Engineer: What chemical problem does this site pose?

Analyst: The target, a DUF4357 domain-containing protein from Cryobacterium, offers a loop-rich surface where arginines and lysines surround small residues and exposed backbone. A binder has to accommodate charge, hydrogen bonding and packing together. All structures and binding changes here come from a model's assessment of predicted interfaces, not from measurement.

Engineer: The target is: MRPQPILQSPPRVDQSPQPIEASPVFTISLAKAAITAQAREIDGEFTVLQGSGARPMWVGKRHGYGGLHAKLLGDGSIVVDSSGTAMFTRDVAFASPSAAGAVITGRACNGRTAWLSTEAGETFGHWQSRGLGDGQLAGV

The starting minibinder is: QPPGKRTPKELDAFEAFEELVADKVDAYMKKRGIEDSEFWFYLFNRITDEGYKRPELKGKEKEKFVNEFLQ

Predicted starting complex, target first:
Amino acid sequence: MRPQPILQSPPRVDQSPQPIEASPVFTISLAKAAITAQAREIDGEFTVLQGSGARPMWVGKRHGYGGLHAKLLGDGSIVVDSSGTAMFTRDVAFASPSAAGAVITGRACNGRTAWLSTEAGETFGHWQSRGLGDGQLAGV
Amino acid sequence: QPPGKRTPKELDAFEAFEELVADKVDAYMKKRGIEDSEFWFYLFNRITDEGYKRPELKGKEKEKFVNEFLQ
């Protein structure tokens, strides 16, 4: 008798502790701008998920990520519709949560603090520190 | 305290502080002729991370903190 679908492990009913080696979902919400974005860290890259909102233009002081924002508009990763709403057309990996947060908010952004886990409301920085150690300087 | 929810007032305070830090890092680097964008983000993230450990600082105390960090 070969392993049958019934004897295949039943679906793991407690999936919440079972890892894919990816982070929880993190959210930025800009209530005044009506913008919400979601991201996960996957394989060391901070990935903003398709369907996430963003500011349609850079609004902060001219800091390094203004060029990244413009690039993502230019290559169609972010598209602004006729109502002025900007949205990610695909998943986009960023080198850091701060780079992603800056594109979402259109200004300089500390991504360790700005991204909150959707379920627990934990900052990305706190989540990263308790799970991965705080010895890494990358992404700051 | 309920985790993960921020009031509009708290969000405004985060934004104001981060804009203050951005302005100070810009001025610091411009005065010294430093144009390294990776260093800009290193300073910005370090100062804001340390500042968020000091929620008791208000107004001009936050500005003094940032100035002292950059000394």

The best design so far is the template. What about R6I/D26N/F44Y? Binder Arg6 hydrogen-bonds to the target's Thr113 backbone and lies against Leu116, Asp26 grazes Arg62 and His63, and Phe44 covers Ala108, Cys109 and Asn110.

Analyst: The calculation disfavors this variant and finds no reliable pose. Isoleucine cannot make arginine's side-chain hydrogen bond, and tyrosine's hydroxyl may fit poorly, but the swaps cannot be judged separately.

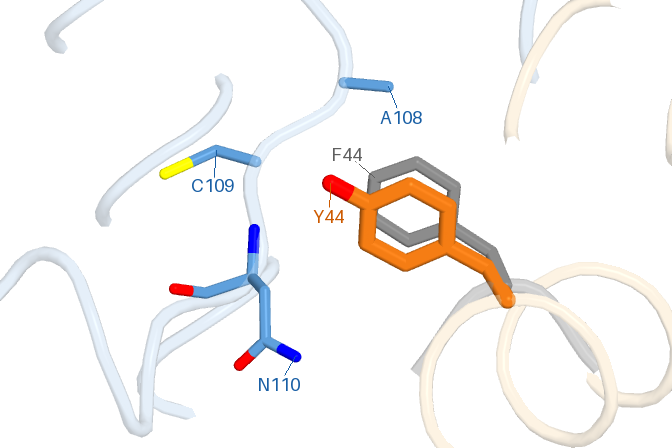
F44Y beside target Ala108, Cys109 and Asn110, with the old side chain gray, the new orange and the target blue. Throughout, dashed lines are the polar contacts of just the one model drawn; a bond that most other predictions lack is treated as absent in the text.

Engineer: And G4R/D49F? Binder Gly4 brushes the target near Leu116, while Asp49 hydrogen-bonds to Asn110 and pairs with Arg112.

Analyst: It is disfavored, with no dependable placement. Phenylalanine probably leaves target Arg112 wanting a counter-charge.

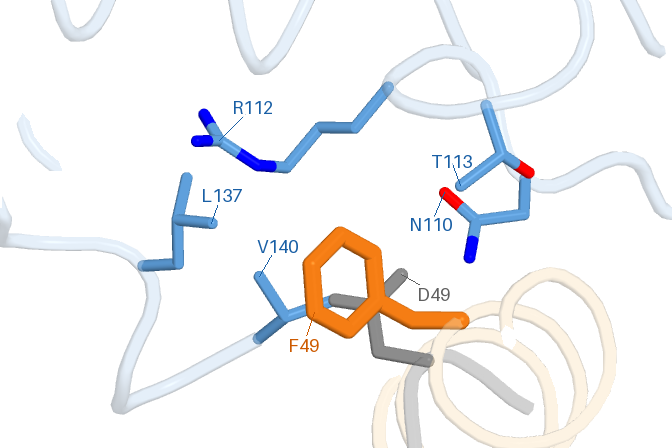
D49F near target Asn110, Arg112 and Thr113.

Engineer: R6K/A22Q changes the binder arginine at Thr113 and an alanine just reaching target Ala108.

Analyst: The calculation prefers the template and cannot place this variant confidently. Lysine keeps the charge but lacks arginine's broad hydrogen-bonding head, and glutamine may be too large.

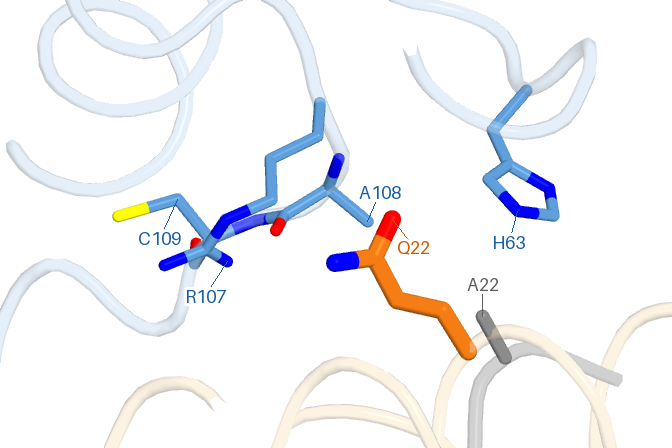
A22Q near target His63, Arg107 and Ala108.

Engineer: How about R6F/E15G/E18I? Besides Arg6, it replaces binder glutamates that form salt bridges with target Arg107. Glu18 also bonds to the Asn110 backbone.

Analyst: Disfavored, and the pose is uncertain. Neither glycine nor isoleucine can supply those polar contacts, and glycine may loosen the first helix.

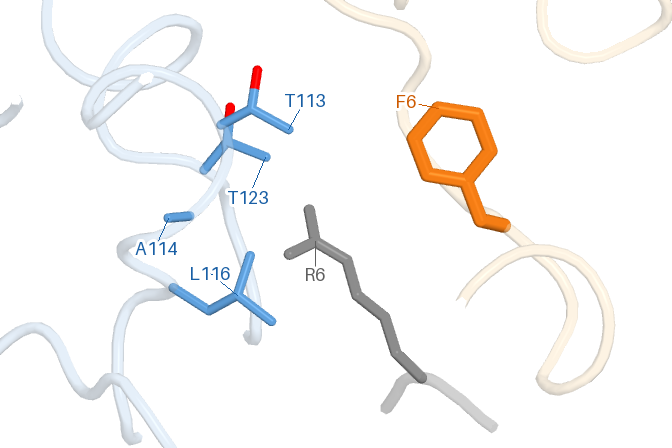
R6F near target Thr113, Ala114 and Leu116.

Engineer: E15F/F41N alters the binder's Glu15, at Arg107, and Phe41, which rests on target Gly64 and Tyr65.

Analyst: This one is disfavored, without a trustworthy pose. It gives up a salt bridge and a flat ring, and either could matter.

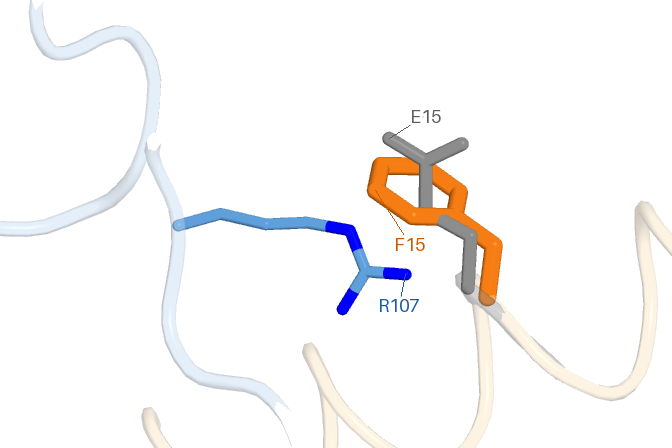
E15F beside target Arg107.

Engineer: What does R6E/D26T do at the binder's contacts with Thr113 and, faintly, His63?

Analyst: The calculation disfavors it and settles on no arrangement. Glutamate might suit a basic surface, but it cannot donate a hydrogen bond to backbone as arginine can.

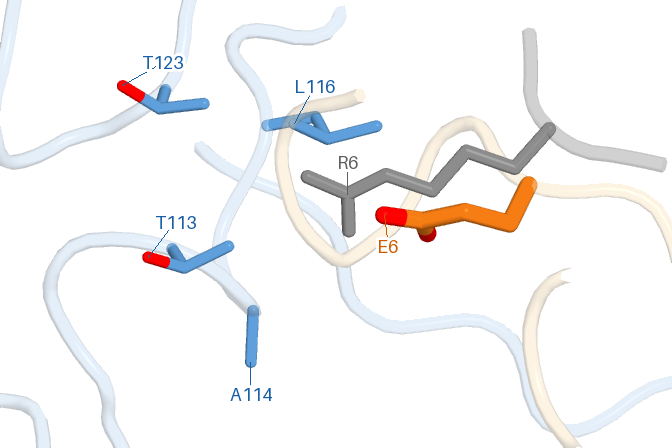
R6E near target Thr113, Ala114 and Leu116.

Engineer: And T48Q/Y52H? Both binder residues lie against target Asn110, with Thr48 hydrogen-bonding to it and Tyr52 also meeting Thr113.

Analyst: It is disfavored, and no convincing complex emerges. Glutamine may be too long where compact threonine sat, and histidine has less reach than tyrosine.

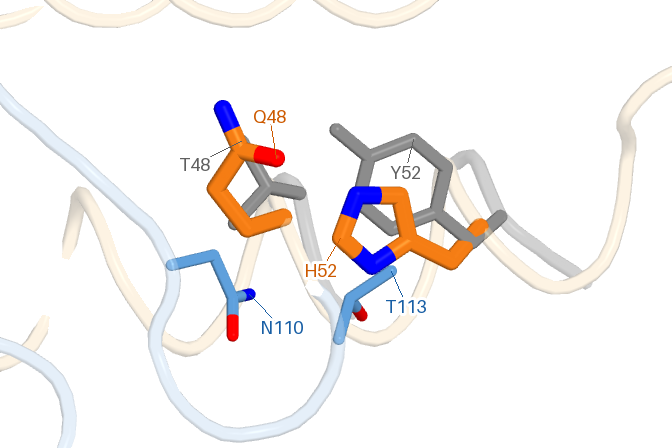
T48Q/Y52H beside target Asn110 and Thr113.

Engineer: A22N/F41I/D49Q changes binder residues facing Ala108, the Gly64 loop and Arg112, respectively.

Analyst: Again the template is favored, and the variant's placement is unclear. Branched isoleucine may lie less flat than a ring, and neutral glutamine cannot form the salt bridge.

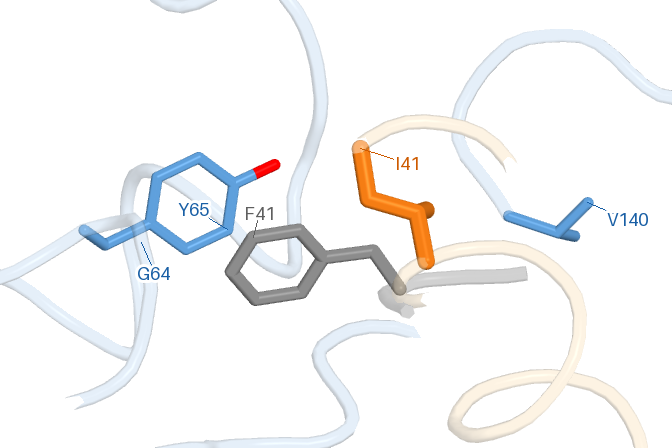
F41I near target Gly64 and Tyr65.

Engineer: What about R6F/D26Y/Y52P? Binder Arg6 and Tyr52 both contact Thr113, and Asp26 skims His63.

Analyst: The calculation disfavors it and gives no reliable pose. Proline may distort the second helix, on top of losing arginine's hydrogen bond.

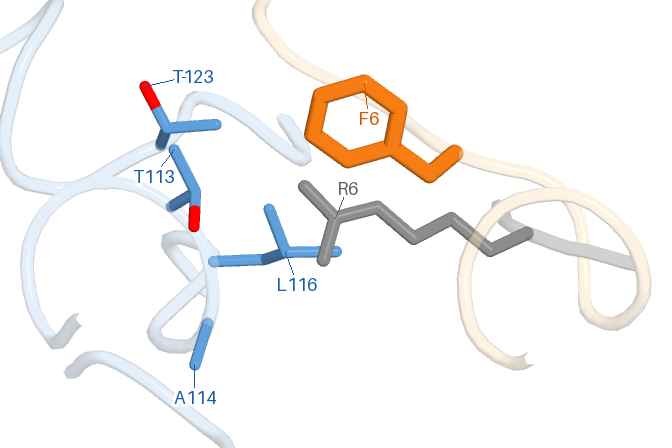
R6F near target Thr113, Leu116 and Thr123.

Engineer: F41H/Y52R replaces the binder rings on Gly64 and Tyr65 and on Asn110 and Thr113.

Analyst: It comes out about level, so the template stays. Binder His41 keeps the packing and bonds to the target's His63 backbone, while Arg52 retains Thr113. The pose shifts, and binder Arg6 loses Thr113. A flat ring at 41 may suffice, even a polar one.

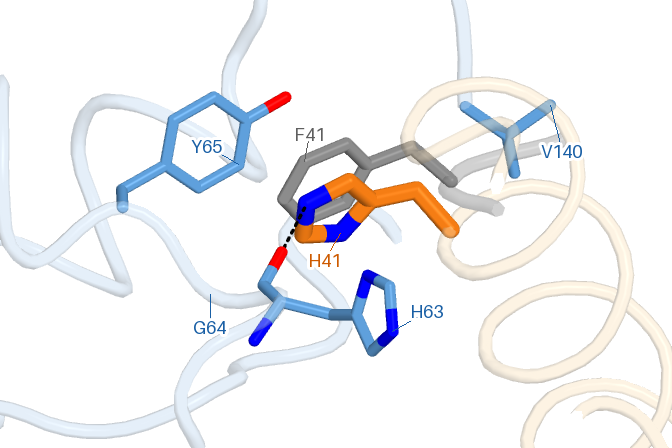
F41H beside target His63, Gly64 and Tyr65.

Engineer: And D12W/D49Q? These binder aspartates pair with target Lys32 and Arg112.

Analyst: Disfavored, with no secure pose. Removing the counter-charges for those basic residues is a plausible cause.

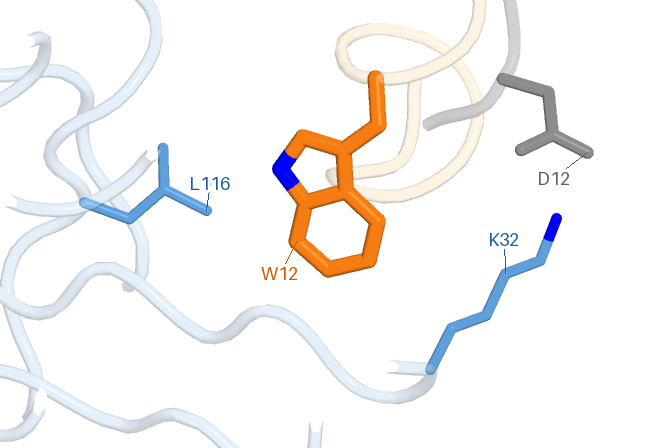
D12W near target Lys32 and Leu116.

Engineer: F41L/F44L changes the binder rings covering the target's Gly64 and Ala108 loops.

Analyst: The calculation disfavors the pair and cannot position the binder reliably. Leucine is hydrophobic too, so shape probably matters in at least one spot.

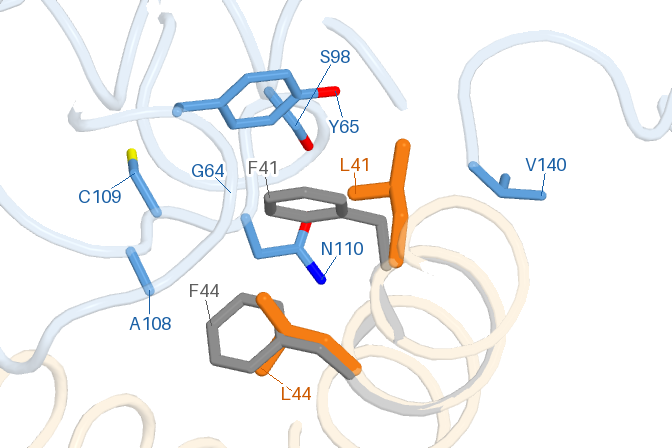
F41L/F44L near target Gly64, Tyr65, Ala108, Cys109 and Asn110.

Engineer: What of E18Q/D49E? Binder Glu18 pairs with Arg107 and bonds to the Asn110 backbone. Asp49 engages Asn110 and Arg112.

Analyst: It is strongly favored and becomes the template. Binder Gln18 keeps the backbone bond without the salt bridge, and Glu49 both pairs with target Arg112 and lies against it. The pose shifts, bringing binder Asp12 to the Ala31 and Lys32 backbone while Arg6 leaves Thr113. A longer acid may reach Arg112 more comfortably, though neither swap is isolated.

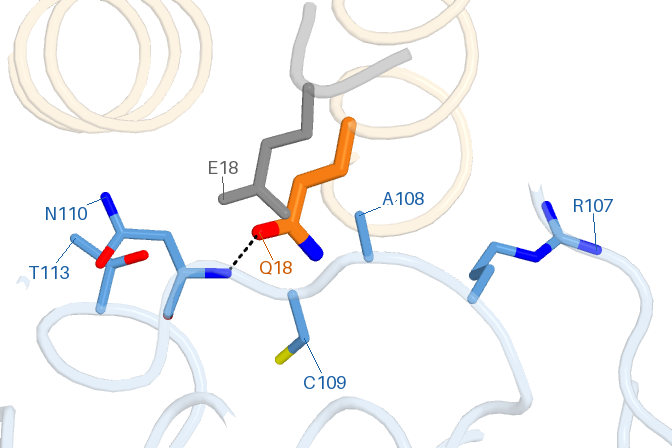
E18Q near target Arg107, Cys109 and Asn110.

Engineer: On that template, P3N/T48V? Binder Pro3 grazes target Gly121, and Thr48 hydrogen-bonds to Asn110.

Analyst: The calculation favors it, so both swaps carry forward. Binder Val48 nestles against Asn110, while Asn3 remains peripheral. In another shift, Arg6 regains the Thr113 backbone and Asp12 loses its backbone bonds. Given the earlier glutamine, compact shape may matter more at 48 than a hydroxyl.

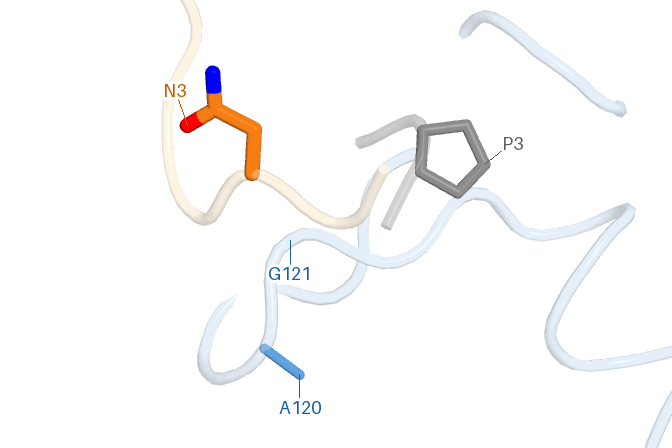
P3N near target Ala120 and Gly121.

Engineer: And L11D/E19K/W40F? Binder Leu11 touches Ser29 and Ala31, Glu19 pairs with Arg107, and Trp40 spans Lys61, His63 and Ala108.

Analyst: This variant is favored and takes over as template. Binder Asp11 keeps Ser29, Lys19 rests on Arg107, Phe40 keeps His63 and Ala108, and Asp12 recovers its backbone bonds. The smaller ring may fit better. The contacts don't explain why losing a salt bridge is tolerated.

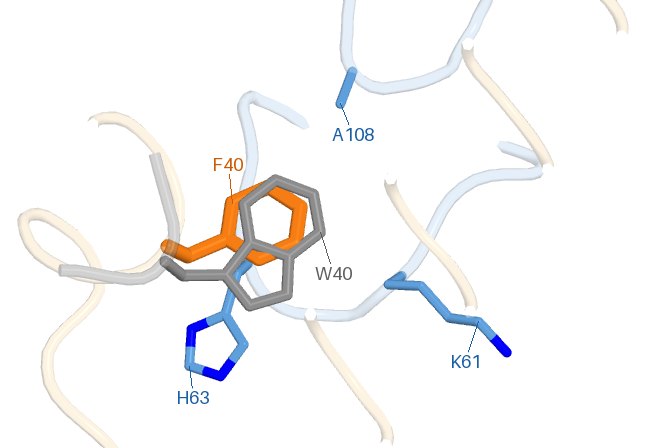
W40F near target Lys61, His63 and Ala108.

Engineer: What about K5G/R6I/E15D? Binder Lys5 brushes Gly121, Arg6 now bonds to the Thr113 and Ala114 backbone, and Glu15 pairs with Arg55 and Arg107.

Analyst: The calculation disfavors it. Binder Asp15 keeps both salt bridges, but Gly5 and Ile6 make no lasting contact, and Phe14 moves from target Thr113 toward Ile28 and Leu30. Losing the loop's anchor is a likely cause.

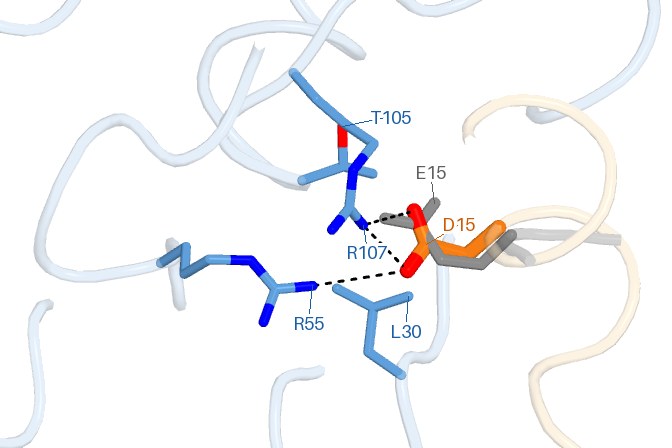
E15D near target Leu30, Arg55 and Arg107.

Engineer: R6K/S37D changes that backbone-bonding arginine and the binder serine that hydrogen-bonds to target His63.

Analyst: It is heavily disfavored, with no credible pose. Lysine may not reproduce arginine's bonds, and aspartate cannot donate one as serine can.

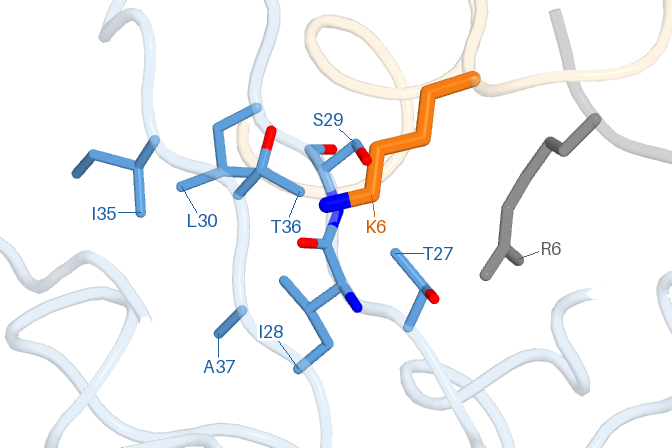
R6K with target Thr27, Ile28, Ser29 and Leu30.

Engineer: And D11E/D26E/F40W? Binder Asp11 touches Ser29, Asp26 meets Lys61, and Phe40 covers His63 and Ala108.

Analyst: The calculation strongly disfavors it and leaves the pose unresolved. Every swap adds bulk, so crowding is possible, but earlier templates accommodated tryptophan, so it cannot simply take the blame.

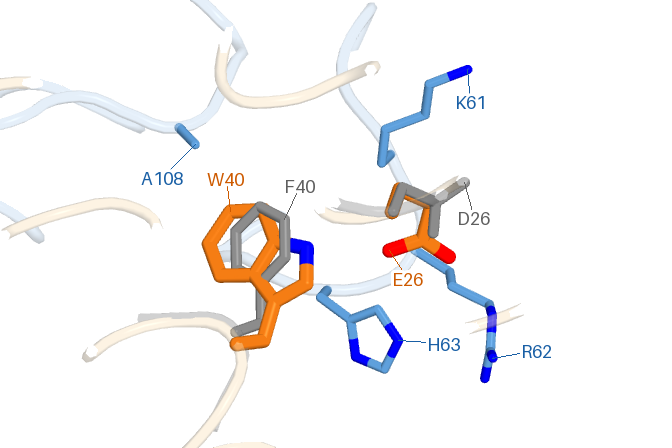
F40W/D26E near target Lys61, Arg62, His63 and Ala108.

Engineer: Which design is best overall?

Analyst: The one carrying P3N/L11D/E18Q/E19K/W40F/T48V/D49E, which is strongly favored over the start and has a confidently predicted interface: QPNGKRTPKEDDAFEAFQKLVADKVDAYMKKRGIEDSEFFFYLFNRIVEEGYKRPELKGKEKEKFVNEFLQ

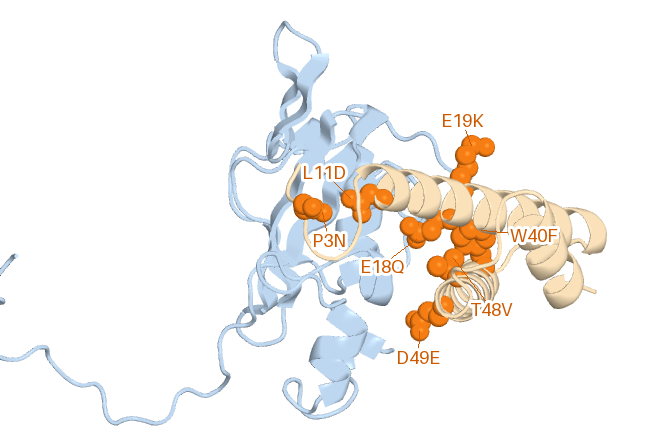
The final complex, with the target pale blue, the binder pale orange and the changed side chains as orange spheres.

Engineer: So what does this target want?

Analyst: The predictions favor flat binder rings at 40, 41 and 44, covering the target's His63 to Tyr65 and Ala108 to Asn110 loops. Around target Asn110, they favor glutamine at 18 for the backbone bond and compact valine at 48. Acids suit binder 15, facing Arg55 and Arg107, and 49, where glutamate meets Arg112. Binder Asp12 and Ser37 supply further hydrogen bonds, and Tyr52 covers Thr113. Arginine is the safest choice at 6, since every variant replacing it is disfavored, although its contacts vary with the pose.

The predictions argue against non-aromatic residues at 41 and 44, neutral ones at 49, and proline in the second helix. Not every salt bridge needs keeping, as 18 and 19 suggest. Since the swaps all come in groups, each single-position preference remains an inference.